# Minibinder design against a Haloarcula ArsR family regulator

The target was a transcriptional regulator of the ArsR family from Haloarcula, and the sequence used may represent a single domain.

Target sequence: METSIPDVIWDTGMDRVFEALFTRRRRMILFMLKQDSPRQIVDFLPRSVGAQSTETELRHDDLPRLASLAYINWDRAADEVSRGQRFDEIEPMLELLENHADELPDNWPQR

The site comprised an N-terminal loop around V8 and W10, a helical stretch from M14 to F22, another from D88 to E103, and the following loop containing P105 and W108. The binder was a helical miniprotein of 64 residues.

Starting binder sequence: SVFREYFRFRRQMSPAARQRFLAFFGLDEPEHLAYLATPPGQRFFRALMRELRRMMRRSRRRRQ

Folding the sequences together gives this model.
Amino acid sequence: METSIPDVIWDTGMDRVFEALFTRRRRMILFMLKQDSPRQIVDFLPRSVGAQSTETELRHDDLPRLASLAYINWDRAADEVSRGQRFDEIEPMLELLENHADELPDNWPQR
Amino acid sequence: SVFREYFRFRRQMSPAARQRFLAFFGLDEPEHLAYLATPPGQRFFRALMRELRRMMRRSRRRRQ
């Protein structure tokens, strides 16, 4: 007997959501855009050591990936990042993570 | 129970999605899986399942 939605069909939308939430940096980007959009790439960089390598990883991995998922727009000429056309699809998951942060293990996820 | 819902949900995942889901929630690590069996973990997981269902219903109905 099923009392919930028993036939939750995992589709490409779910793959997109968890691909976007996979690493701490991608989650940080999305949370910052939820708070305020648009953002400059410098907003995502650490203020200390590692800023240059972080910027390289952002430009070659995280930003292209999140843009391909349509969760962000990345204007390369302006170095500006904004909420993409699918951002409203992932925003409720970001809210869930915020609302339940104290119910997640401290080392979760380690990426 | 939380485990019963989890196993039903897991069956419908692609292999890549399953790996990402397990890694994100730590369900492939005994410590994190045990946490999800506790009351706080069950509350989180139920909220997660509700949101996943809502997202899927919204996506389908928008594209009729």
């Amino acid at each position: 007997m099923e009392t919930s939605i028993p036939d939750v069909i995992w589709d490409t939308g779910m793959d997109r959501v968890f691909e976007a939430l996979f690493t701490r940096r991608r989650r940080m980007i999305l949370f910052m855009l939820k708070q305020d959009s648009p953002r400059q790439i410098v907003d995502f960089l650490p203020r200390s050591v590692g800023a240059q390598s972080t910027e390289t990883e952002l430009r070659h991995d995280d930003l292209p990936r999140l843009a391909s998922l349509a969760y962000i727009n990345w204007d390369r000429a302006a170095d500006e990042v904004s909420r993409g056309q699918r951002f409203d699809e992932i925003e409720p998951m970001l809210e869930l993570l915020e609302n339940h942060a104290d119910e997640l293990p401290d080392n979760w996820p380690q990426r | 129970s939380v485990f019963r819902e989890y196993f039903r949900f897991r069956r419908q995942m692609s292999p890549a999605a399953r790996q990402r889901f397990l890694a994100f929630f730590g369900l492939d690590e005994p410590e994190h899986l045990a946490y999800l069996a506790t009351p706080p973990g069950q509350r989180f997981f139920r909220a997660l399942m509700r949101e996943l269902r809502r997202m899927m219903r919204r996506s389908r109905r928008r594209r009729q």

All structures here were modeled, so every effect on binding is a prediction rather than a measurement. Each variant carried two substitutions in the binder and was compared with the running best, initially the starting design.

## Helices 3 and 4 and the surface around target H100

The first variant combined R43Y and F44L in helix 4. R43 had formed a salt bridge with target E103, and F44 had packed against target L96, H100, L104 and W108. The pair was predicted to bind more weakly, and the model could not place the binder reliably. Losing a charge pair and shrinking a hydrophobic side chain could each have contributed.

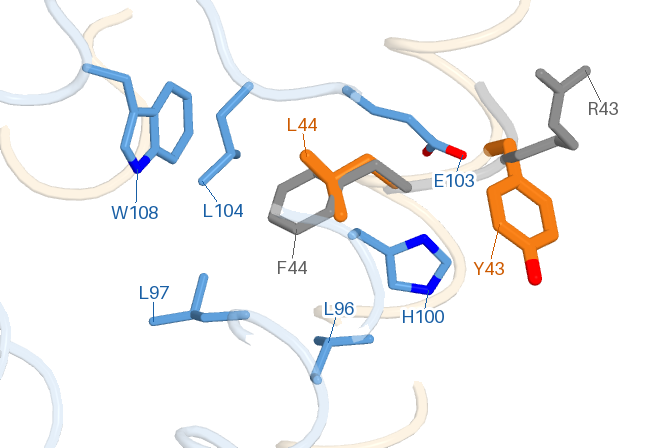
F44L and R43Y near target L96, H100, E103 and W108, with old side chains in gray, new ones in orange and target residues in blue. Dashes in these pictures mark polar contacts in a single prediction; the description keeps to bonds found in a majority of the models.

F44Y was tried with A17V, at a helix 2 alanine that touched target W10. The calculation disfavored this variant, and its placement was uncertain. A hydroxyl may be unwelcome in the largely nonpolar surroundings of F44, though the bulkier valine could also have been responsible.

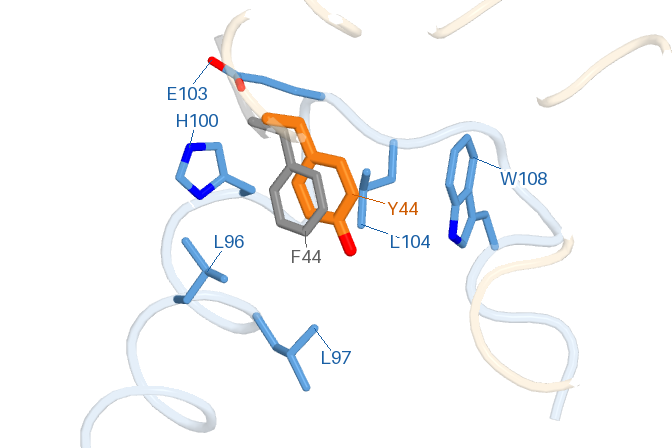
F44Y beside target L96, H100, L104 and W108.

Y35H and L52Y came next. Y35, in helix 3, had hydrogen-bonded to the backbone of target E103 and packed on E103 and P105, while L52, in helix 4, lay against target M14, F18 and M93. Predicted binding was about the same. Histidine kept the hydrogen bond, suggesting that another polar ring can serve here. Y52 touched only M14, and several contacts with target W10 disappeared without an evident net cost.

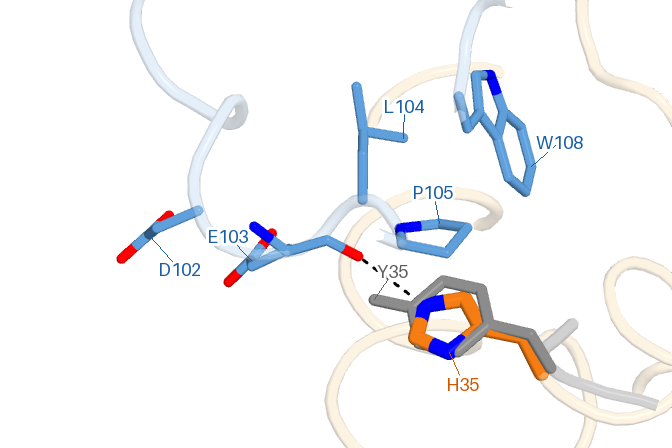
Y35H near target E103, L104 and P105.

F44D placed a charge in the patch around target L96 and L104, and came with R8K at a helix 1 position lacking stable contacts. This variant was predicted to bind more weakly, with no dependable binding geometry. Burying a carboxylate among nonpolar groups is usually costly, making F44D the likelier cause.

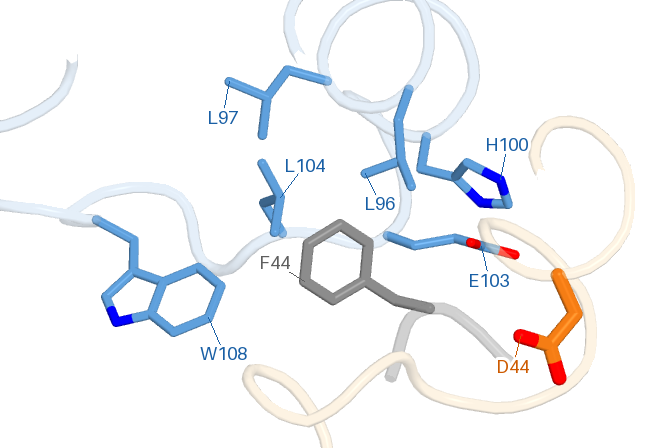
F44D, overlaid on the earlier design's pose, near target L96, H100, L104 and W108.

F44L returned alongside R62K, at an arginine near the end of helix 4 that paired with target D88 and E89. The calculation disfavored the combination and again left the pose unresolved. Since lysine preserves the charge, and leucine, tyrosine and aspartate at position 44 all accompanied the same result, the site probably suits a nonpolar aromatic ring.

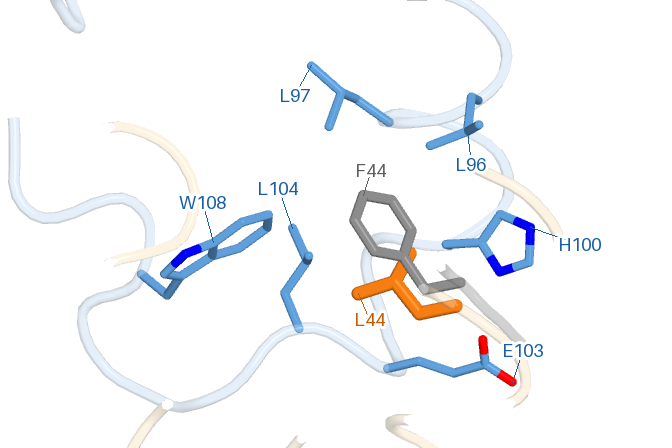
F44L among target L96, L97, H100 and W108.

## Helices 1 to 3 and the target's terminal segments

F9Y and R20P altered a helix 1 residue resting on target V8 and W10 and a helix 2 residue lying across target F18, E19 and F22. The calculation showed no clear preference. Y9 made no lasting contact and P20 only grazed F18, so the original contacts may have contributed little, although tolerance of a helical proline was surprising.

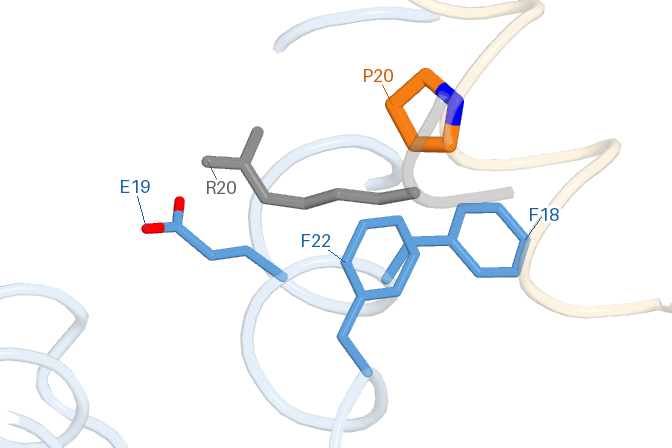
R20P beside target F18, E19 and F22.

Q12D was paired with H32F. Q12, in helix 1, had brushed target residues P6 to W10, and H32, in helix 3, had packed on target P105 and W108 and hydrogen-bonded to N107 and W108. The variant was predicted to bind much more tightly and became the running best. D12 only skimmed target I9, and F32 had no persistent target contact. Elsewhere, binder A23, F24 and F25 gained packing on target F22, W108 and P105, respectively, while a few other contacts faded. F32 may have helped indirectly by settling the binder's own helices, but its contacts did not explain the gain.

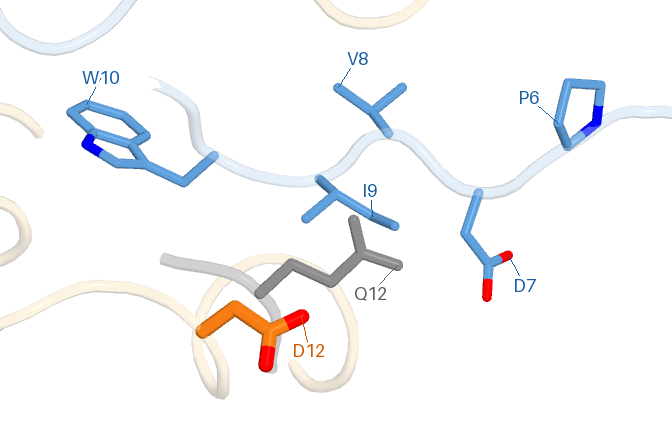
Q12D beside target P6, D7, V8, I9 and W10.

In this new background, binder R8 formed a salt bridge with target D7, and P40 in helix 4 touched target E103. Introducing R8F and P40Q left predicted binding essentially unchanged. F8 packed on target P6 and Q40 still met E103, suggesting that the salt bridge was replaceable.

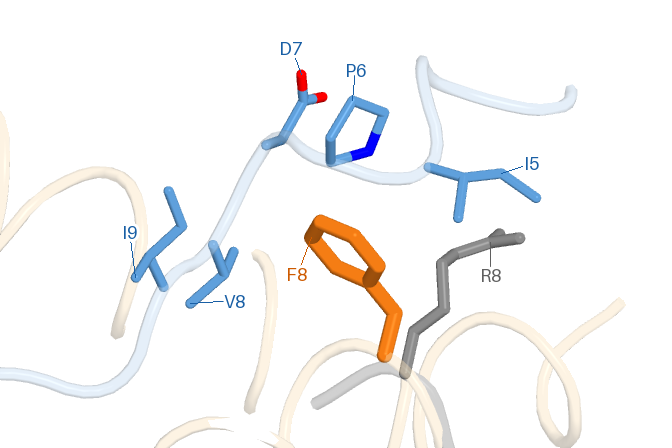
R8F near target I5, P6 and D7.

## Helix 4 and neighboring positions

A47L enlarged a residue touching target H100, while L52V shortened one packed on target M14 and F18. The calculation strongly disfavored them. L47 reached target L96 as well as H100, and V52 retained only M14. Crowding at 47 or a β-branched residue in the helix at 52 might explain the result.

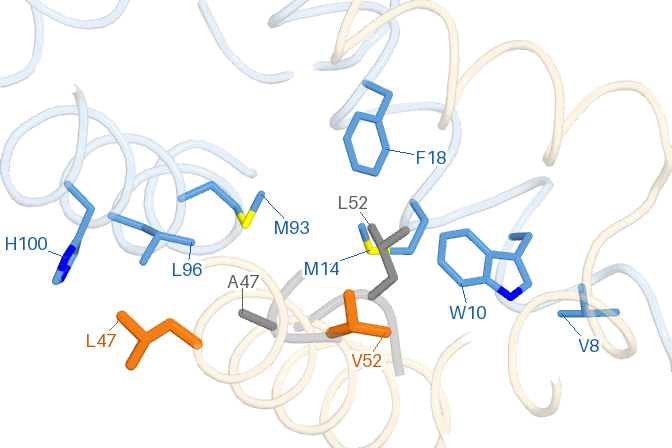
L52V and A47L with target M14, F18, M93, L96 and H100.

L52W changed the same leucine, together with M56R, whose methionine had lain on target V8 and I9. Weaker binding was predicted. W52 touched only target M14, and R56 found no steady partner, plausibly because a charged side chain suits that aliphatic surface poorly.

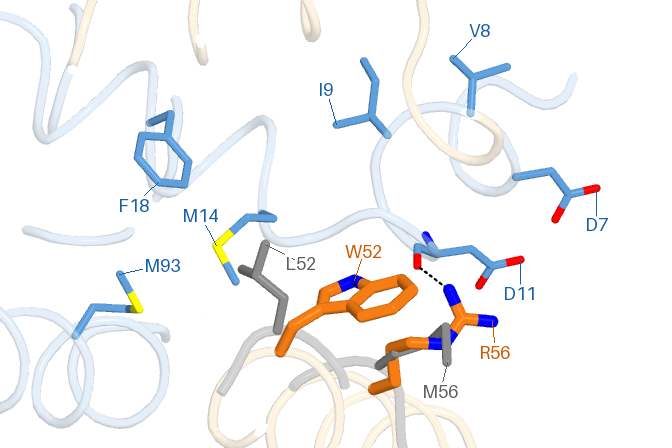
M56R and L52W near target V8, I9, M14 and F18.

S1N, at the binder's N-terminus, and P39R, in helix 4, replaced residues with no regular target contact. The calculation was indifferent to them. Neither new side chain engaged the target, consistent with both positions lying outside the interface.

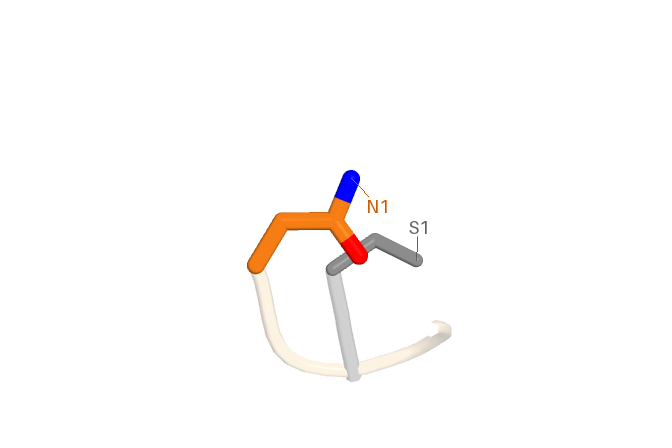
S1N, with no target residue close enough to be drawn.

E51D shortened a helix 4 residue that packed on target P92 and M93. Its companion, R62Q, removed an arginine paired with target E89 but also close to the like-charged target R86. This variant was predicted to bind much more weakly. D51 made only glancing contacts and Q62 no stable ones, so reduced reach, the lost salt bridge or both may have mattered.

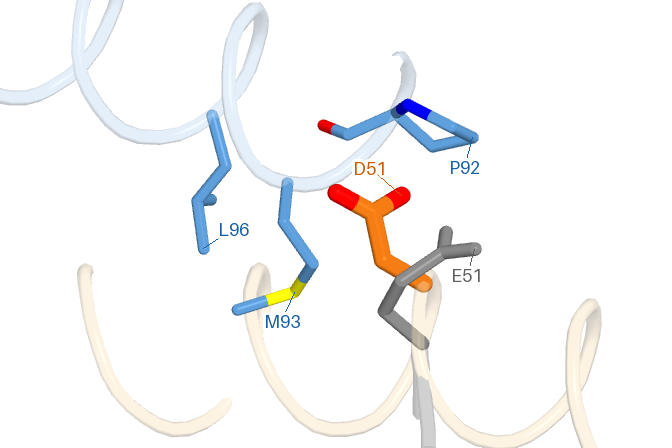
E51D beside target P92, M93 and L96.

F21T and M55Y replaced a helix 2 ring on target F18 and a helix 4 methionine on target M14, V17 and M93. They were strongly disfavored by the calculation. T21 scarcely reached target W10 and F18. Y55 hydrogen-bonded to the backbone of target G13 and packed on G13, M14 and E89, leaving V17 and M93. The new bond apparently could not offset the lost hydrophobic packing.

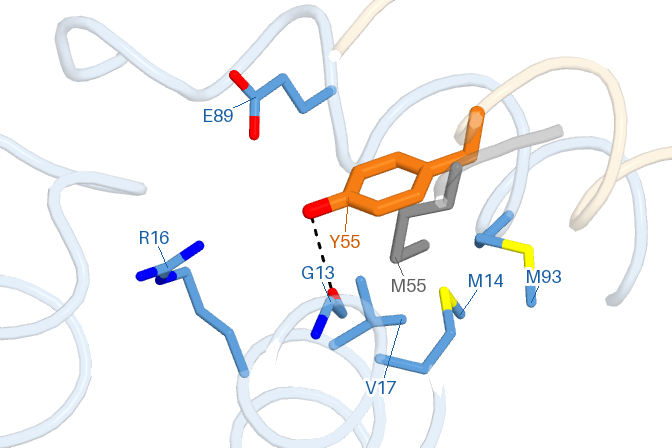
M55Y near target G13, M14, V17, E89 and M93.

A17V, at the alanine on target W10, was then combined with R53E. R53 had packed on target I5 and V8 and hydrogen-bonded to the backbone of P6. The pair was predicted to bind more weakly. V17 of the binder met target M14 and D15 instead of W10, and E53 disengaged. Glutamate cannot donate arginine's hydrogen bond and may be repelled by the acidic loop, though A17V had also appeared in an earlier disfavored variant.

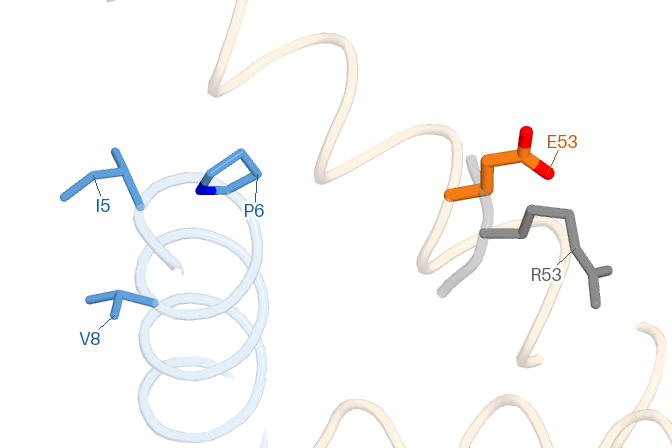
R53E near target I5, P6 and V8.

Y35F removed the hydroxyl from the residue bonded to the backbone of target E103, and E51M removed the charge from the residue on target P92 and M93. Much weaker binding was predicted. Both new side chains still packed on the target, but the hydrogen bond was gone. That loss would fit the earlier tolerance of histidine, although E51M could equally have contributed.

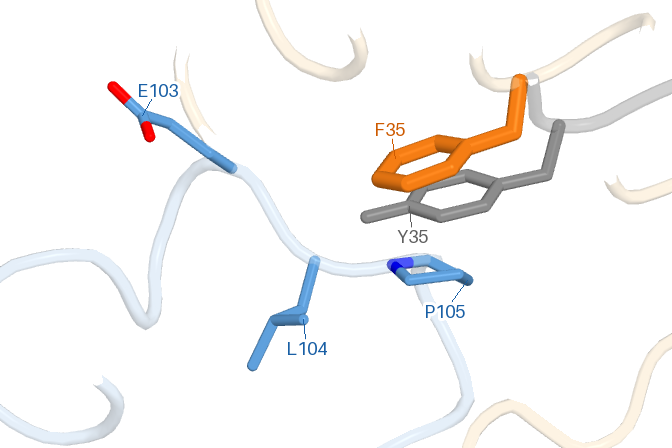
Y35F beside target E103, L104 and P105.

G26D changed a loop glycine with no consistent target contact, while L52W again replaced the leucine on target M14 and F18. The calculation strongly disfavored this variant, and the binder shifted position. D26 grazed target R24 and R27, W52 lay on target G13, M14, V17 and M93, and helix 1 lost contacts with the N-terminal loop. The large indole or reduced loop flexibility may have displaced the binder.

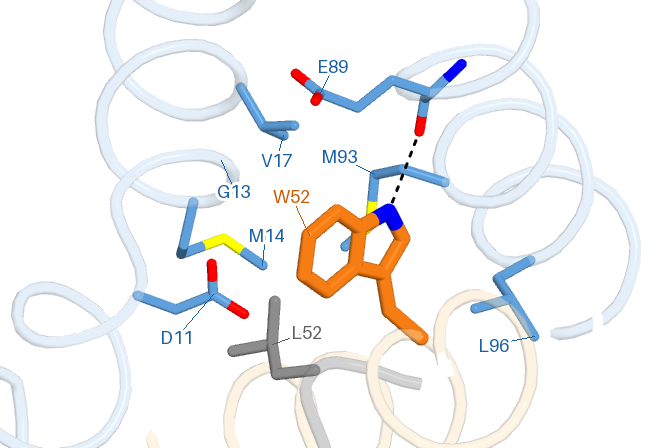
L52W near target G13, M14, V17 and M93.

## The surface around target W10 and the middle of helix 4

M13E and L52E put charges at a loop residue packed on target W10 and at the leucine on target M14 and F18. The variant was predicted to bind more weakly. E13 had little contact with W10 and E52 kept only M14, as might be expected for carboxylates facing nonpolar side chains.

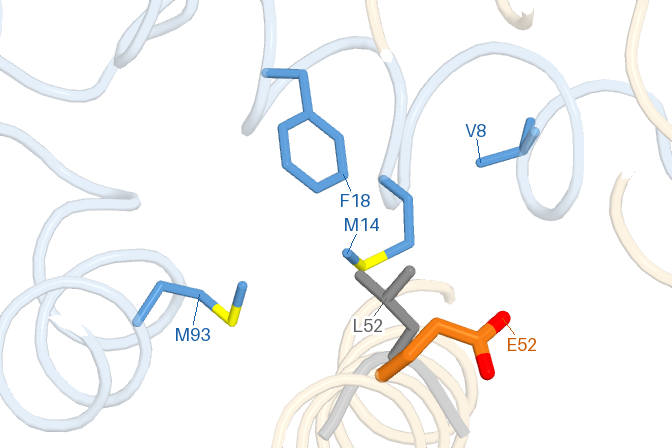
L52E near target V8, M14, F18 and M93.

F9L replaced the ring on target V8 and W10, and D12Q restored glutamine where aspartate had skimmed target I9. The calculation favored this variant, which became the running best. L9 kept both contacts, while Q12 packed on W10 and hydrogen-bonded to its backbone. The smaller leucine may have let glutamine approach more closely. The result also suggested that H32F, which was retained, had driven the earlier gain.

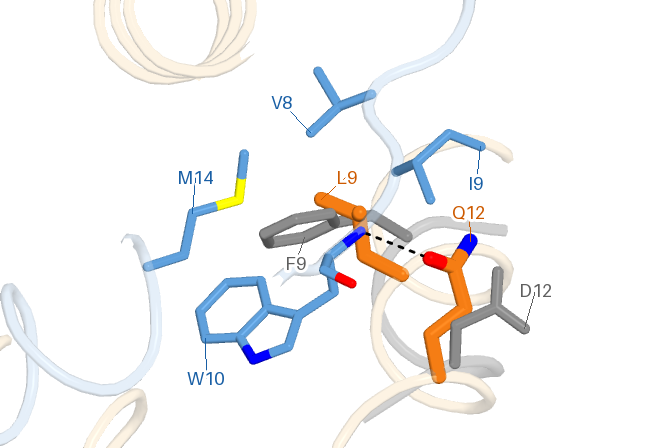
F9L and D12Q beside target V8, I9, W10 and M14.

A47G removed the methyl group touching target H100, and E51Q neutralized the glutamate on target P92 and M93. The pair was predicted to bind much more weakly. G47 only brushed target L96, while Q51 packed on target P92 and L96 and hydrogen-bonded to the P92 backbone. Glycine may have destabilized the helix, but every variant replacing E51 was strongly disfavored, so that position may also have mattered.

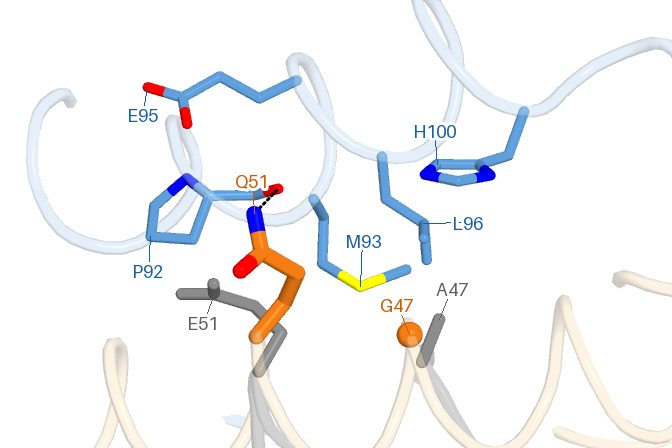
E51Q and A47G near target P92, M93, L96 and H100.

## The complete interface

The overall best was the F9L and D12Q variant, which differed from the start only by F9L and H32F. It had a confidently modeled interface and was predicted to bind much more tightly than the starting design.

Final binder sequence: SVFREYFRLRRQMSPAARQRFLAFFGLDEPEFLAYLATPPGQRFFRALMRELRRMMRRSRRRRQ

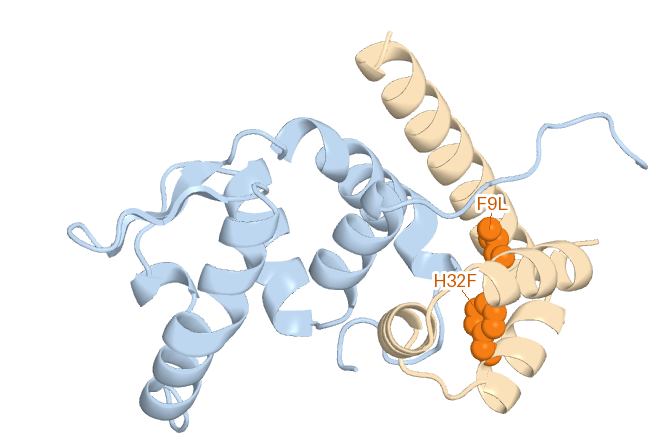
The final complex, with the target in pale blue, the binder in pale orange and side chains that differ from the start as orange spheres.

The predictions favored a broad hydrophobic interface, though paired substitutions left individual contributions uncertain. Binder F44 supplied a nonpolar ring against target L96, L97, H100 and L104, and F21 and F24 covered the area around target F18. Aliphatic L48, L52, M55 and M56 lined the surface from target V8 and I9 to M14, V17 and M93. Target W10 was well served by binder L9, Q12, M13 and a small A17, and phenylalanine appeared preferable at position 32 despite making no steady target contact.

Around this core, the calculations favored keeping a hydrogen-bonding ring at binder position 35 for the target E103 backbone, alanine at 47, glutamate at 51, and arginines at 43, 53 and 62. They argued against replacing F44 or F21, placing charges at 13, 52 or 56, and putting tryptophan or valine at 52.